Target, acyl-CoA synthetase from Acetobacter (possibly a single domain): MPHLFRTLGLFCATITATPALAQDTPPATSAQMYTGSMAGGQGTLKLVQTGDETFAEVSVVGDTCAGSAEGAAARHGTTWVVTTDPEYNGQSCRITFRMGAHGVIGSEEQNCAPYHNGACAFTHAQLARTAQ

Starting antibody Fv: VH: DVQLQESGPSLVKPSQTLSLTCSVTGDSVLIHYWSWIRKFPGNRLEYMGYVNIFDQAHYNPSLKSRISITRDTSKNQYYLDLNSVTTEDTATYYCANLKKGYWGQGTLVTVSA VL: DIVLTQSPATLSVTPGNSVSLSCRASQSIGLRLHWYQQKSHESPRLLIKAANQLESGIPSRFSGSGSGTDFTLSINSVETEDFGMYFCQQTDLFTSTFGGGTKLEIK

A model of the two together, with the target as the first chain:
Amino acid sequence: MPHLFRTLGLFCATITATPALAQDTPPATSAQMYTGSMAGGQGTLKLVQTGDETFAEVSVVGDTCAGSAEGAAARHGTTWVVTTDPEYNGQSCRITFRMGAHGVIGSEEQNCAPYHNGACAFTHAQLARTAQ
Amino acid sequence: DVQLQESGPSLVKPSQTLSLTCSVTGDSVLIHYWSWIRKFPGNRLEYMGYVNIFDQAHYNPSLKSRISITRDTSKNQYYLDLNSVTTEDTATYYCANLKKGYWGQGTLVTVSA
Amino acid sequence: DIVLTQSPATLSVTPGNSVSLSCRASQSIGLRLHWYQQKSHESPRLLIKAANQLESGIPSRFSGSGSGTDFTLSINSVETEDFGMYFCQQTDLFTSTFGGGTKLEIK
């Protein structure tokens, strides 16, 4: 974590170099949104990175189906892996997104059936970066 | 050690906007989904909506265009605005993170002339 | 909209006896059903997550079962602190609904 400490000179009898009011820098935060298709409908991957931690929301909405999952996200080379807490029958849903130059170029899932219904799933994602 | 605390007026006149604040400590409103729920006299609970990590809100269709849920990550707070209230909006209002099971203590808001 | 119907509306029980509370969904929701307790002047308290997962700190006399459309909250040997309202809640993609509640009261 970068800390900027800068001291300002003072004219008073007491020397206090107040940095340009040095402050602890809050953790760096970034947000990324990807939209496009997933199995069965329109898909969205939302990522929020704060410091070393990344949290994700994944959704798919079709005409007669839907899905949603949220969890910690970890980067492994050219993939993001989203893992839910172990909620249903003590198991975690895991979603692996393959990243290309312009967004998500594929995805796979493991143990995610409780998080979607019908023809919707978090697989086969083709998502373009849309906002930060 | 997560705490949620509602604040705002306890009495609102009909046709006015009900505005509430949820202050969160021990977790960040930047991450997760943060909801508002209300309990009517007679013990009926109604889910009102939530705000997500991109400041997109999703609302109970019954509340349609008169509800707004927003957040201020610099204050670690999120907000409820309910427009054009009537006496039917008299309820105890809770802020909550439903996934984690965190609830505020609730605040009773009475809508009366 | 998914409608949750809780029954009975009121359940009178002598402490020490066991009870079952029902929640029926208007369409299949898989395991996306959660149970809450609310005592007078308190906030709702999550008891059971995902139909059958007991929350940390909740006494083992509470249990949940069911999937799809029919769900049950069971309280084995009701204690005096168990009296109050019980709500089921379903979670969907962008919204949620609550059942109408069951009031558990002393007989």

The site was a stretch of β-strands and the loops beside them. The heavy chain lay over the strands bearing Lys46, Val48, Phe55 and Glu57 and reached toward the acidic Glu70, Asp85 and Glu87. The light chain met the loop residue Tyr88 and the strand surface at Val61 and Ala66 to Ser68.

Antibody residues carry H: or L: and are numbered sequentially along each chain; residues without a prefix belong to the target. All structures and binding outcomes here are a computer model's predictions, not measurements. Each mutant was built on and compared with the current lead, initially the starting Fv.

## Mutant 1: H:Phe54Tyr

H:Phe54, in CDR-H2, rested against Ala31, Met33 and Lys46. With tyrosine there, the design ranked lower and was dropped. The model could not place the mutant with confidence, so its contacts were unknown. Tyrosine adds only a hydroxyl, which suggested that this largely greasy spot had little room for extra length or polarity.

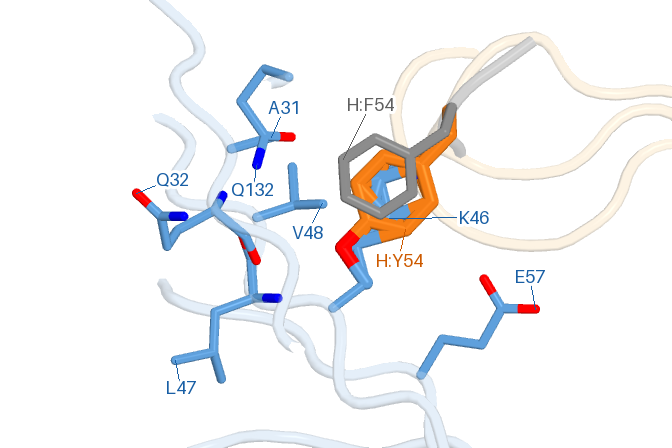
H:Phe54Tyr near Ala31, Lys46, Val48 and Glu57, with the old side chain in gray, the new one in orange and target residues in blue. Only one of the repeated predictions is pictured each time, with dashes for its possible hydrogen bonds; some don't hold up in repeat predictions, and the text doesn't count them.

## Mutant 2: L:Arg32Gly

In CDR-L1, L:Arg32 lay against the ring of Tyr88. The predicted effect of glycine was negative, and no reliable binding mode emerged. Removing the side chain presumably uncovered the ring, and may also have loosened the antibody loop.

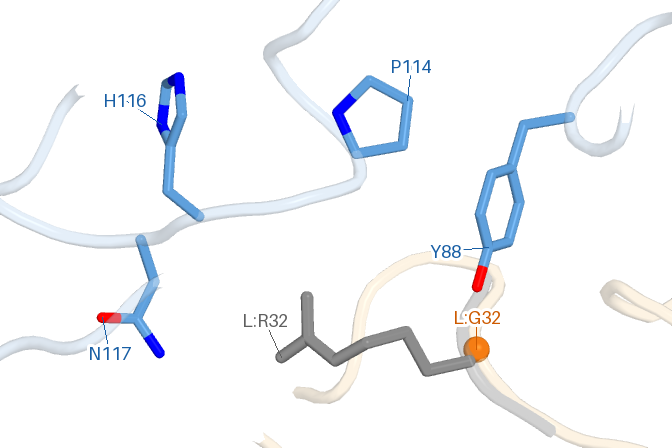
L:Arg32Gly overlaid on the earlier design's pose, with Tyr88, Pro114, His116 and Asn117.

## Mutant 3: H:Lys99Ser

H:Lys99, in CDR-H3, leaned on Glu70 and formed a salt bridge with Glu87. The serine mutant was less likely to bind, by the model, and its position on the target was uncertain. Short and neutral, serine probably could neither reach these glutamates nor offset their charge.

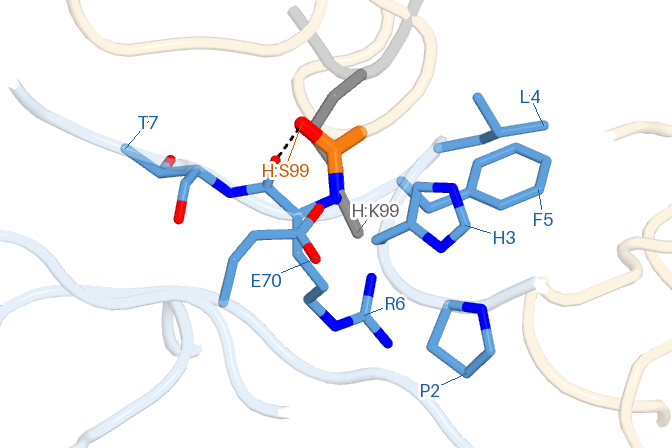
H:Lys99Ser, shown with Glu70 and the target's N-terminal residues Pro2 to Thr7.

## Mutant 4: L:Arg32Ile

Here the arginine against Tyr88 became a branched hydrophobic residue. This ranked lower than the current lead, without a dependable docked structure. Nonpolar bulk was apparently no substitute for arginine, whose long chain and flat, charged tip are well suited to lying on an aromatic ring.

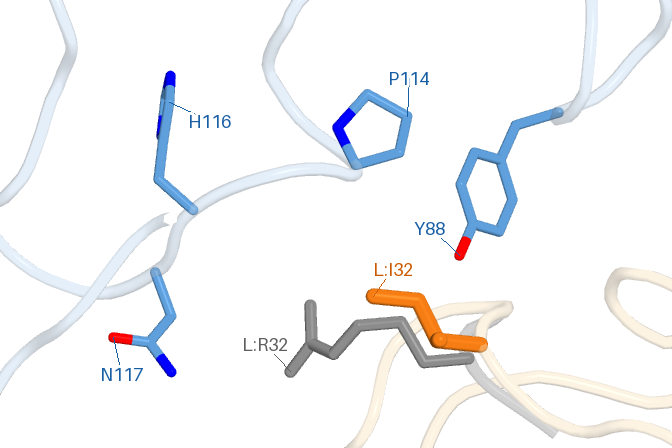
L:Arg32Ile superimposed on the earlier design's pose, beside Tyr88, Pro114, His116 and Asn117.

## Mutant 5: H:Lys100Leu

H:Lys100 made the other CDR-H3 salt bridge, to Asp85. Leucine left the ranking about where it was, and the lead was retained. The mutant's geometry was too uncertain to read, but leucine cannot form a salt bridge, so this charge pair seemed more dispensable than the contacts of H:Lys99.

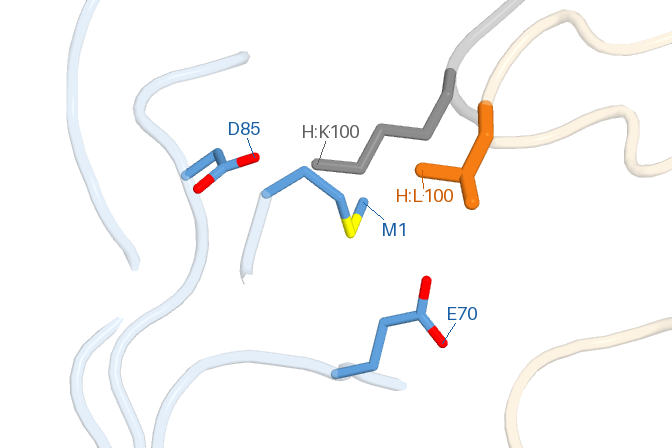
H:Lys100Leu with Met1, Glu70 and Asp85.

## Mutant 6: H:Lys99Ser/L:Ala50Phe

This pair removed the lysine at Glu70 and Glu87 and enlarged L:Ala50, a CDR-L2 residue touching Tyr88. The predicted effect was negative, and the model did not settle on an arrangement. Phenylalanine might have crowded Tyr88, but the serine had been unfavorable alone, so all one could say was that the new ring did not rescue it.

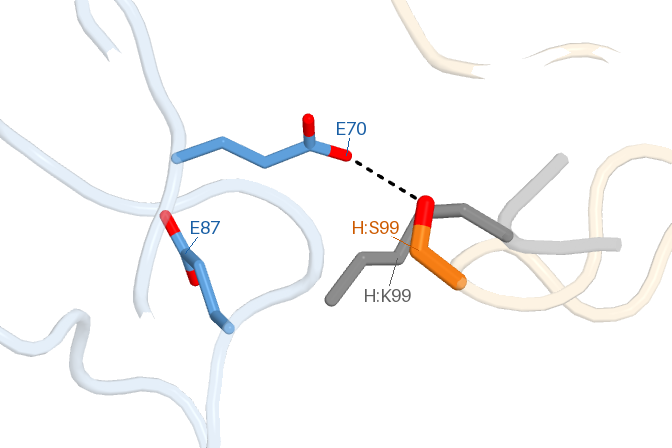
H:Lys99Ser from the double mutant, with Glu70 and Glu87.

## Mutant 7: H:Asn52Thr/L:Arg32Asn

H:Asn52, in CDR-H2, only grazed Lys46 and Glu57, while L:Arg32 covered Tyr88. By the model, the double mutant was less likely to bind. There were no trustworthy contacts to inspect. Given the earlier substitutions at L:32, losing arginine was a plausible cause, although the threonine's share could not be separated.

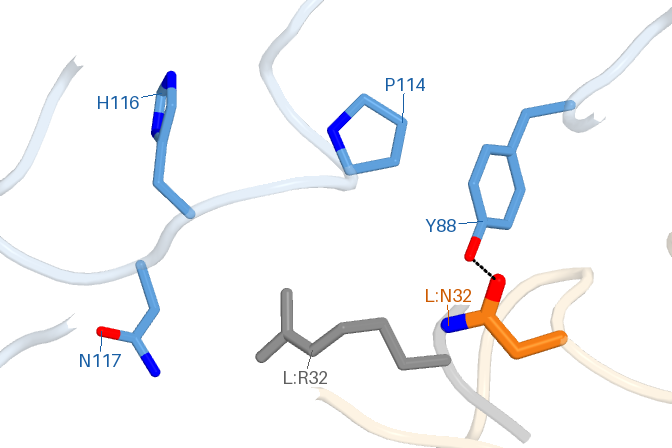
L:Arg32Asn from the double mutant, with Tyr88, Pro114, His116 and Asn117.

## Mutant 8: L:Arg32Leu

Leucine, which branches farther from the backbone than isoleucine, took the arginine's place next to Tyr88. It too ranked lower and could not be docked convincingly. Every replacement had been shorter and uncharged, so reach, positive charge or both probably mattered here. The starting Fv remained the current lead.

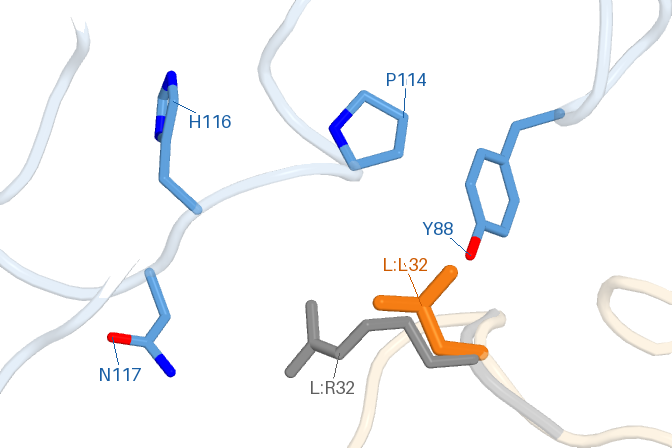
L:Arg32Leu mapped onto the earlier design's pose, near Tyr88, Pro114, His116 and Asn117.

## Mutant 9: H:Tyr33Arg

H:Tyr33, in CDR-H1, sat against Glu57 and hydrogen-bonded to it. With arginine the design was more likely to bind, by the model, and it became the current lead. H:Arg33 formed a salt bridge with Glu57 and a hydrogen bond to Ser68. The gain probably came from offering this acidic surface a positive group that could engage both side chains.

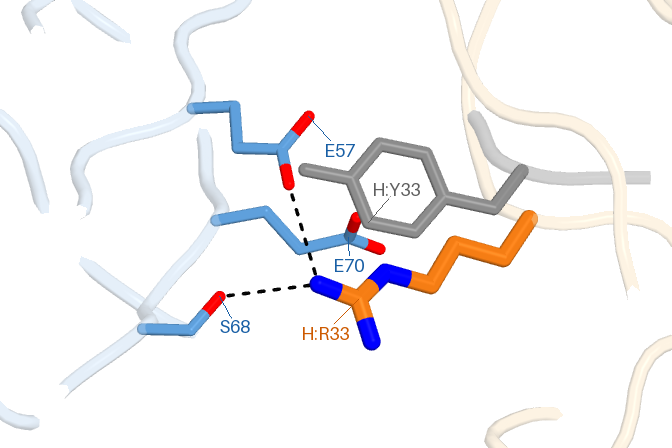
H:Tyr33Arg with Glu57, Ser68 and Glu70.

## Mutant 10: L:Ala50Ile/L:Leu93Thr

In the current lead, L:Ala50 touched Glu87 and Tyr88, and L:Leu93 of CDR-L3 lay across Ala66, Gly67 and Tyr115. Changing both had a large negative predicted effect, and the pair was discarded. No credible complex was obtained. Isoleucine may have been too bulky against the Tyr88 loop, or threonine too short and polar to cover the flat Ala66–Gly67 surface; neither was tested alone.

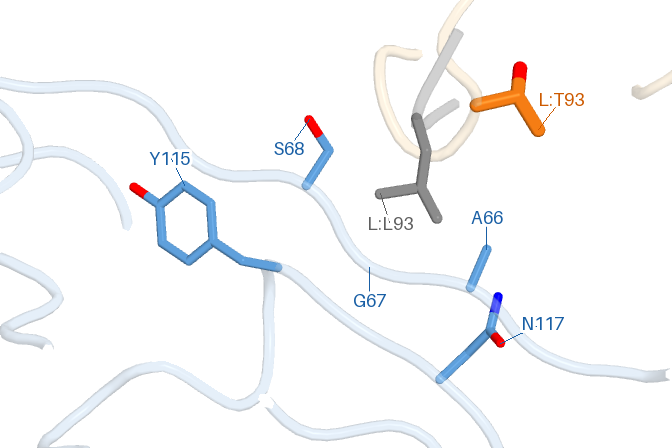
L:Leu93Thr set onto the earlier design's pose, with Ala66, Gly67, Ser68, Tyr115 and Asn117.

## Mutant 11: H:Phe54Leu

By this stage the ring of H:Phe54 was resting only on Lys46. The leucine mutant ranked higher and took over as the current lead, carrying H:Arg33 with it.

H:Leu54 fitted against Thr44, Lys46 and Glu57. Elsewhere H:Arg33 came up against Glu70, H:Asn52 against Glu57 and L:Leu93 against His116, while the H:Lys100–Asp85 salt bridge was lost. Taken with the tyrosine result, this suggested that a smaller nonpolar side chain let CDR-H2 settle more comfortably on the strands.

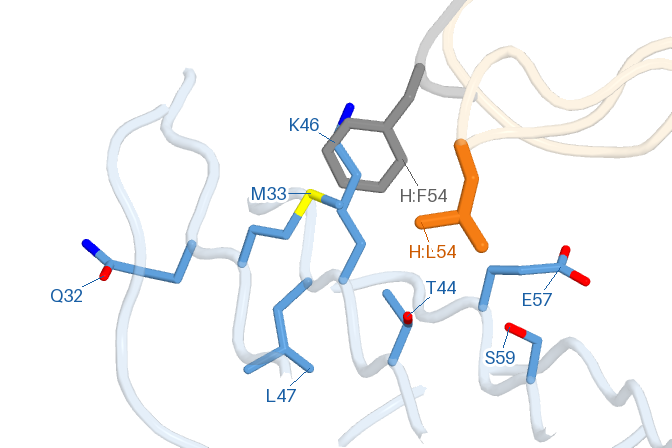
H:Phe54Leu among Met33, Thr44, Lys46, Glu57 and Ser59.

## Mutant 12: H:Leu30Glu

H:Leu30, in CDR-H1, made a hydrophobic contact with Val48. The predicted effect of glutamate was neutral, so it was not carried forward. H:Glu30 kept the Val48 contact and added a hydrogen bond to Thr29. Its methylenes probably stood in for leucine, with the new bond roughly repaying the cost of bringing a charge to the interface.

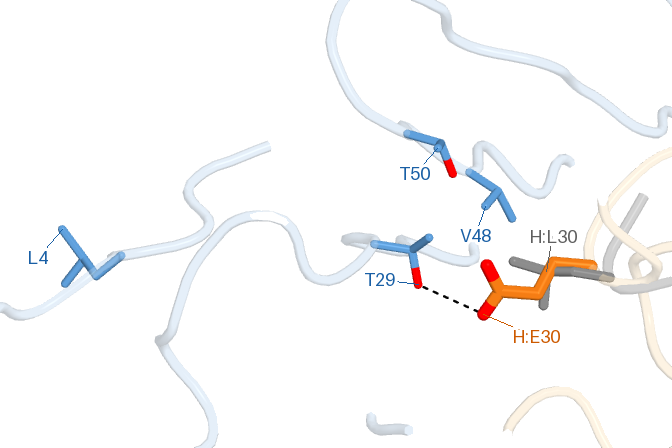
H:Leu30Glu with Thr29, Val48 and Thr50.

## Mutant 13: L:Gln53Asn

L:Gln53, in CDR-L2, brushed the loop residues Glu87, Asn89 and Gly90. Shortening it made no appreciable difference to the ranking, and the lead stood. Asparagine still skimmed Glu87 and Asn89, as might be expected of a peripheral position that contributed little.

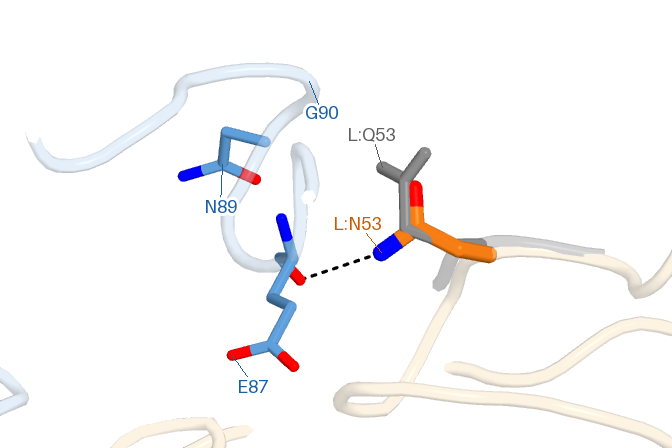
L:Gln53Asn beside Glu87, Asn89 and Gly90.

## Mutant 14: H:Gln56Glu

H:Gln56 of CDR-H2 had only a glancing contact with Ser59 in the current lead. The glutamate mutant was about as likely to bind, by the model, and was set aside. H:Glu56 found no lasting partner, so its charge apparently went unused. The H:Lys100–Asp85 salt bridge reappeared without lifting the ranking, another hint that it mattered little.

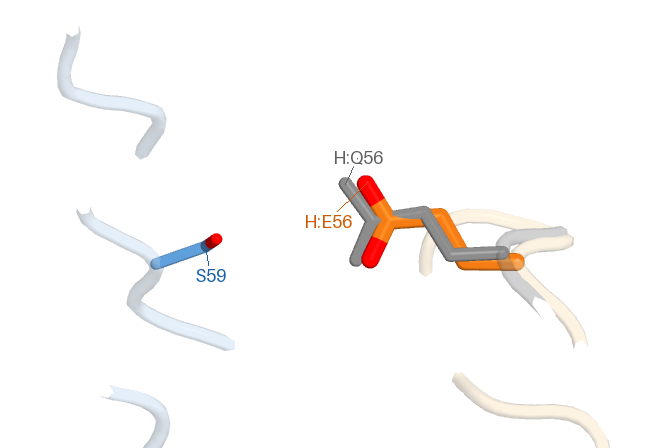
H:Gln56Glu with Ser59.

## Mutant 15: H:Asn52Asp/L:Ile29Val

H:Asn52 now lay against Glu57, whereas L:Ile29, in CDR-L1, had no persistent contact with the target. Together the mutations had a positive predicted effect, and this mutant became the current lead.

H:Asp52 formed a salt bridge with Lys46, despite sitting close to the like-charged Glu57, and L:Val29 remained off the interface. H:Leu54 picked up Met33, H:Gln56 hydrogen-bonded to Lys46, and H:Lys99 met Glu70. In exchange, the H:Ile31–Val48 and H:Arg33–Glu70 contacts went, as did a backbone hydrogen bond between H:Ile53 and Lys46. The new salt bridge was an attractive explanation, but neither mutation was isolated, and valine could have acted indirectly on the shape of its loop.

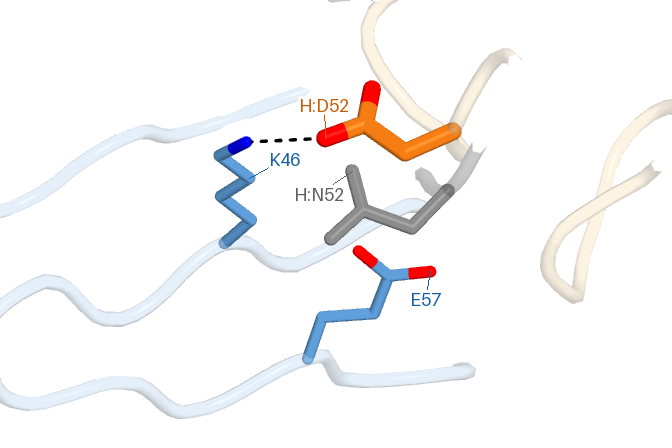
H:Asn52Asp from the double mutant, with Lys46 and Glu57.

## Mutant 16: H:Leu30Glu/L:Gln53Thr

H:Leu30 was in contact with Val48 and Thr50, and L:Gln53 still skirted Glu87, Asn89 and Gly90. The pair ranked about level with the current lead and was not adopted. H:Glu30 made only faint contact with Thr29, Val48 and Thr50, and L:Thr53 with Glu87. That looser contacts cost nothing evident fitted the idea that both positions were tolerant edges of the site.

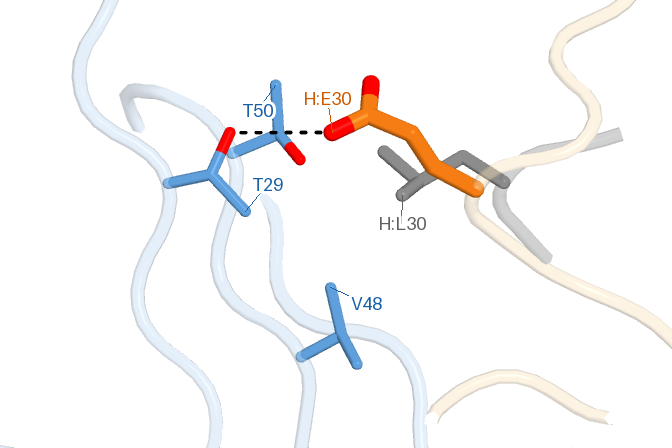
H:Leu30Glu from the double mutant, with Thr29, Val48 and Thr50.

## The final design and what the target wants

The best design was mutant 15, which carried H:Tyr33Arg/H:Asn52Asp/H:Phe54Leu/L:Ile29Val. It ranked far higher than the starting Fv, and its interface was predicted with confidence.

Final sequence: VH: DVQLQESGPSLVKPSQTLSLTCSVTGDSVLIHRWSWIRKFPGNRLEYMGYVDILDQAHYNPSLKSRISITRDTSKNQYYLDLNSVTTEDTATYYCANLKKGYWGQGTLVTVSA VL: DIVLTQSPATLSVTPGNSVSLSCRASQSVGLRLHWYQQKSHESPRLLIKAANQLESGIPSRFSGSGSGTDFTLSINSVETEDFGMYFCQQTDLFTSTFGGGTKLEIK

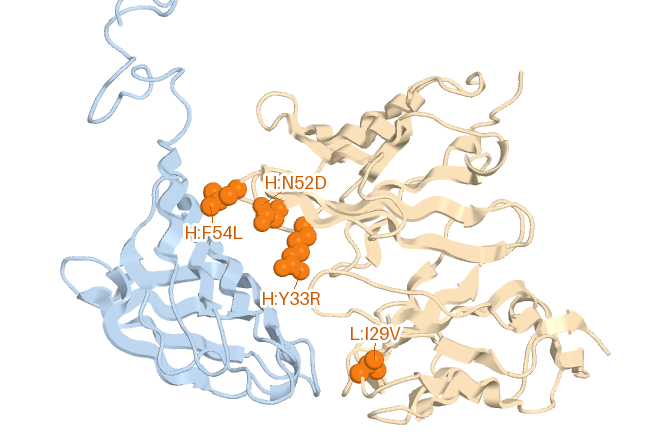
The whole final complex, with the target in pale blue, the antibody in pale orange and the side chains that differ from the start as orange spheres.

The predictions favored long, positive side chains at three positions. H:Arg33 faced the acidic strands, although in the final model it kept its Ser68 hydrogen bond and not the Glu57 salt bridge. H:Lys99 ended up salt-bridged to Glu70 and lying against Glu87. L:Arg32 covered Tyr88 and hydrogen-bonded to the backbone of Pro114. Around Lys46 the preference was for a compact hydrophobe at H:54 and, less certainly, an acid at H:52.

The rest of the modelled interface relied mostly on packing. H:Ile31, H:His32 and H:Ile53 gathered on Phe55, with the histidine also bonding to Glu70. L:Leu31 and L:Ala50 flanked Tyr88, L:Leu93 covered Ala66 and Gly67, and L:Phe94 lay on Ser59 and Val61. The substitutions tried at H:30, H:56, H:100 and L:53 made little difference.

The predictions argued against shorter neutral residues at L:32 or H:99, against tyrosine at H:54 and, most strongly, against enlarging L:Ala50 to isoleucine while trimming L:Leu93 to threonine.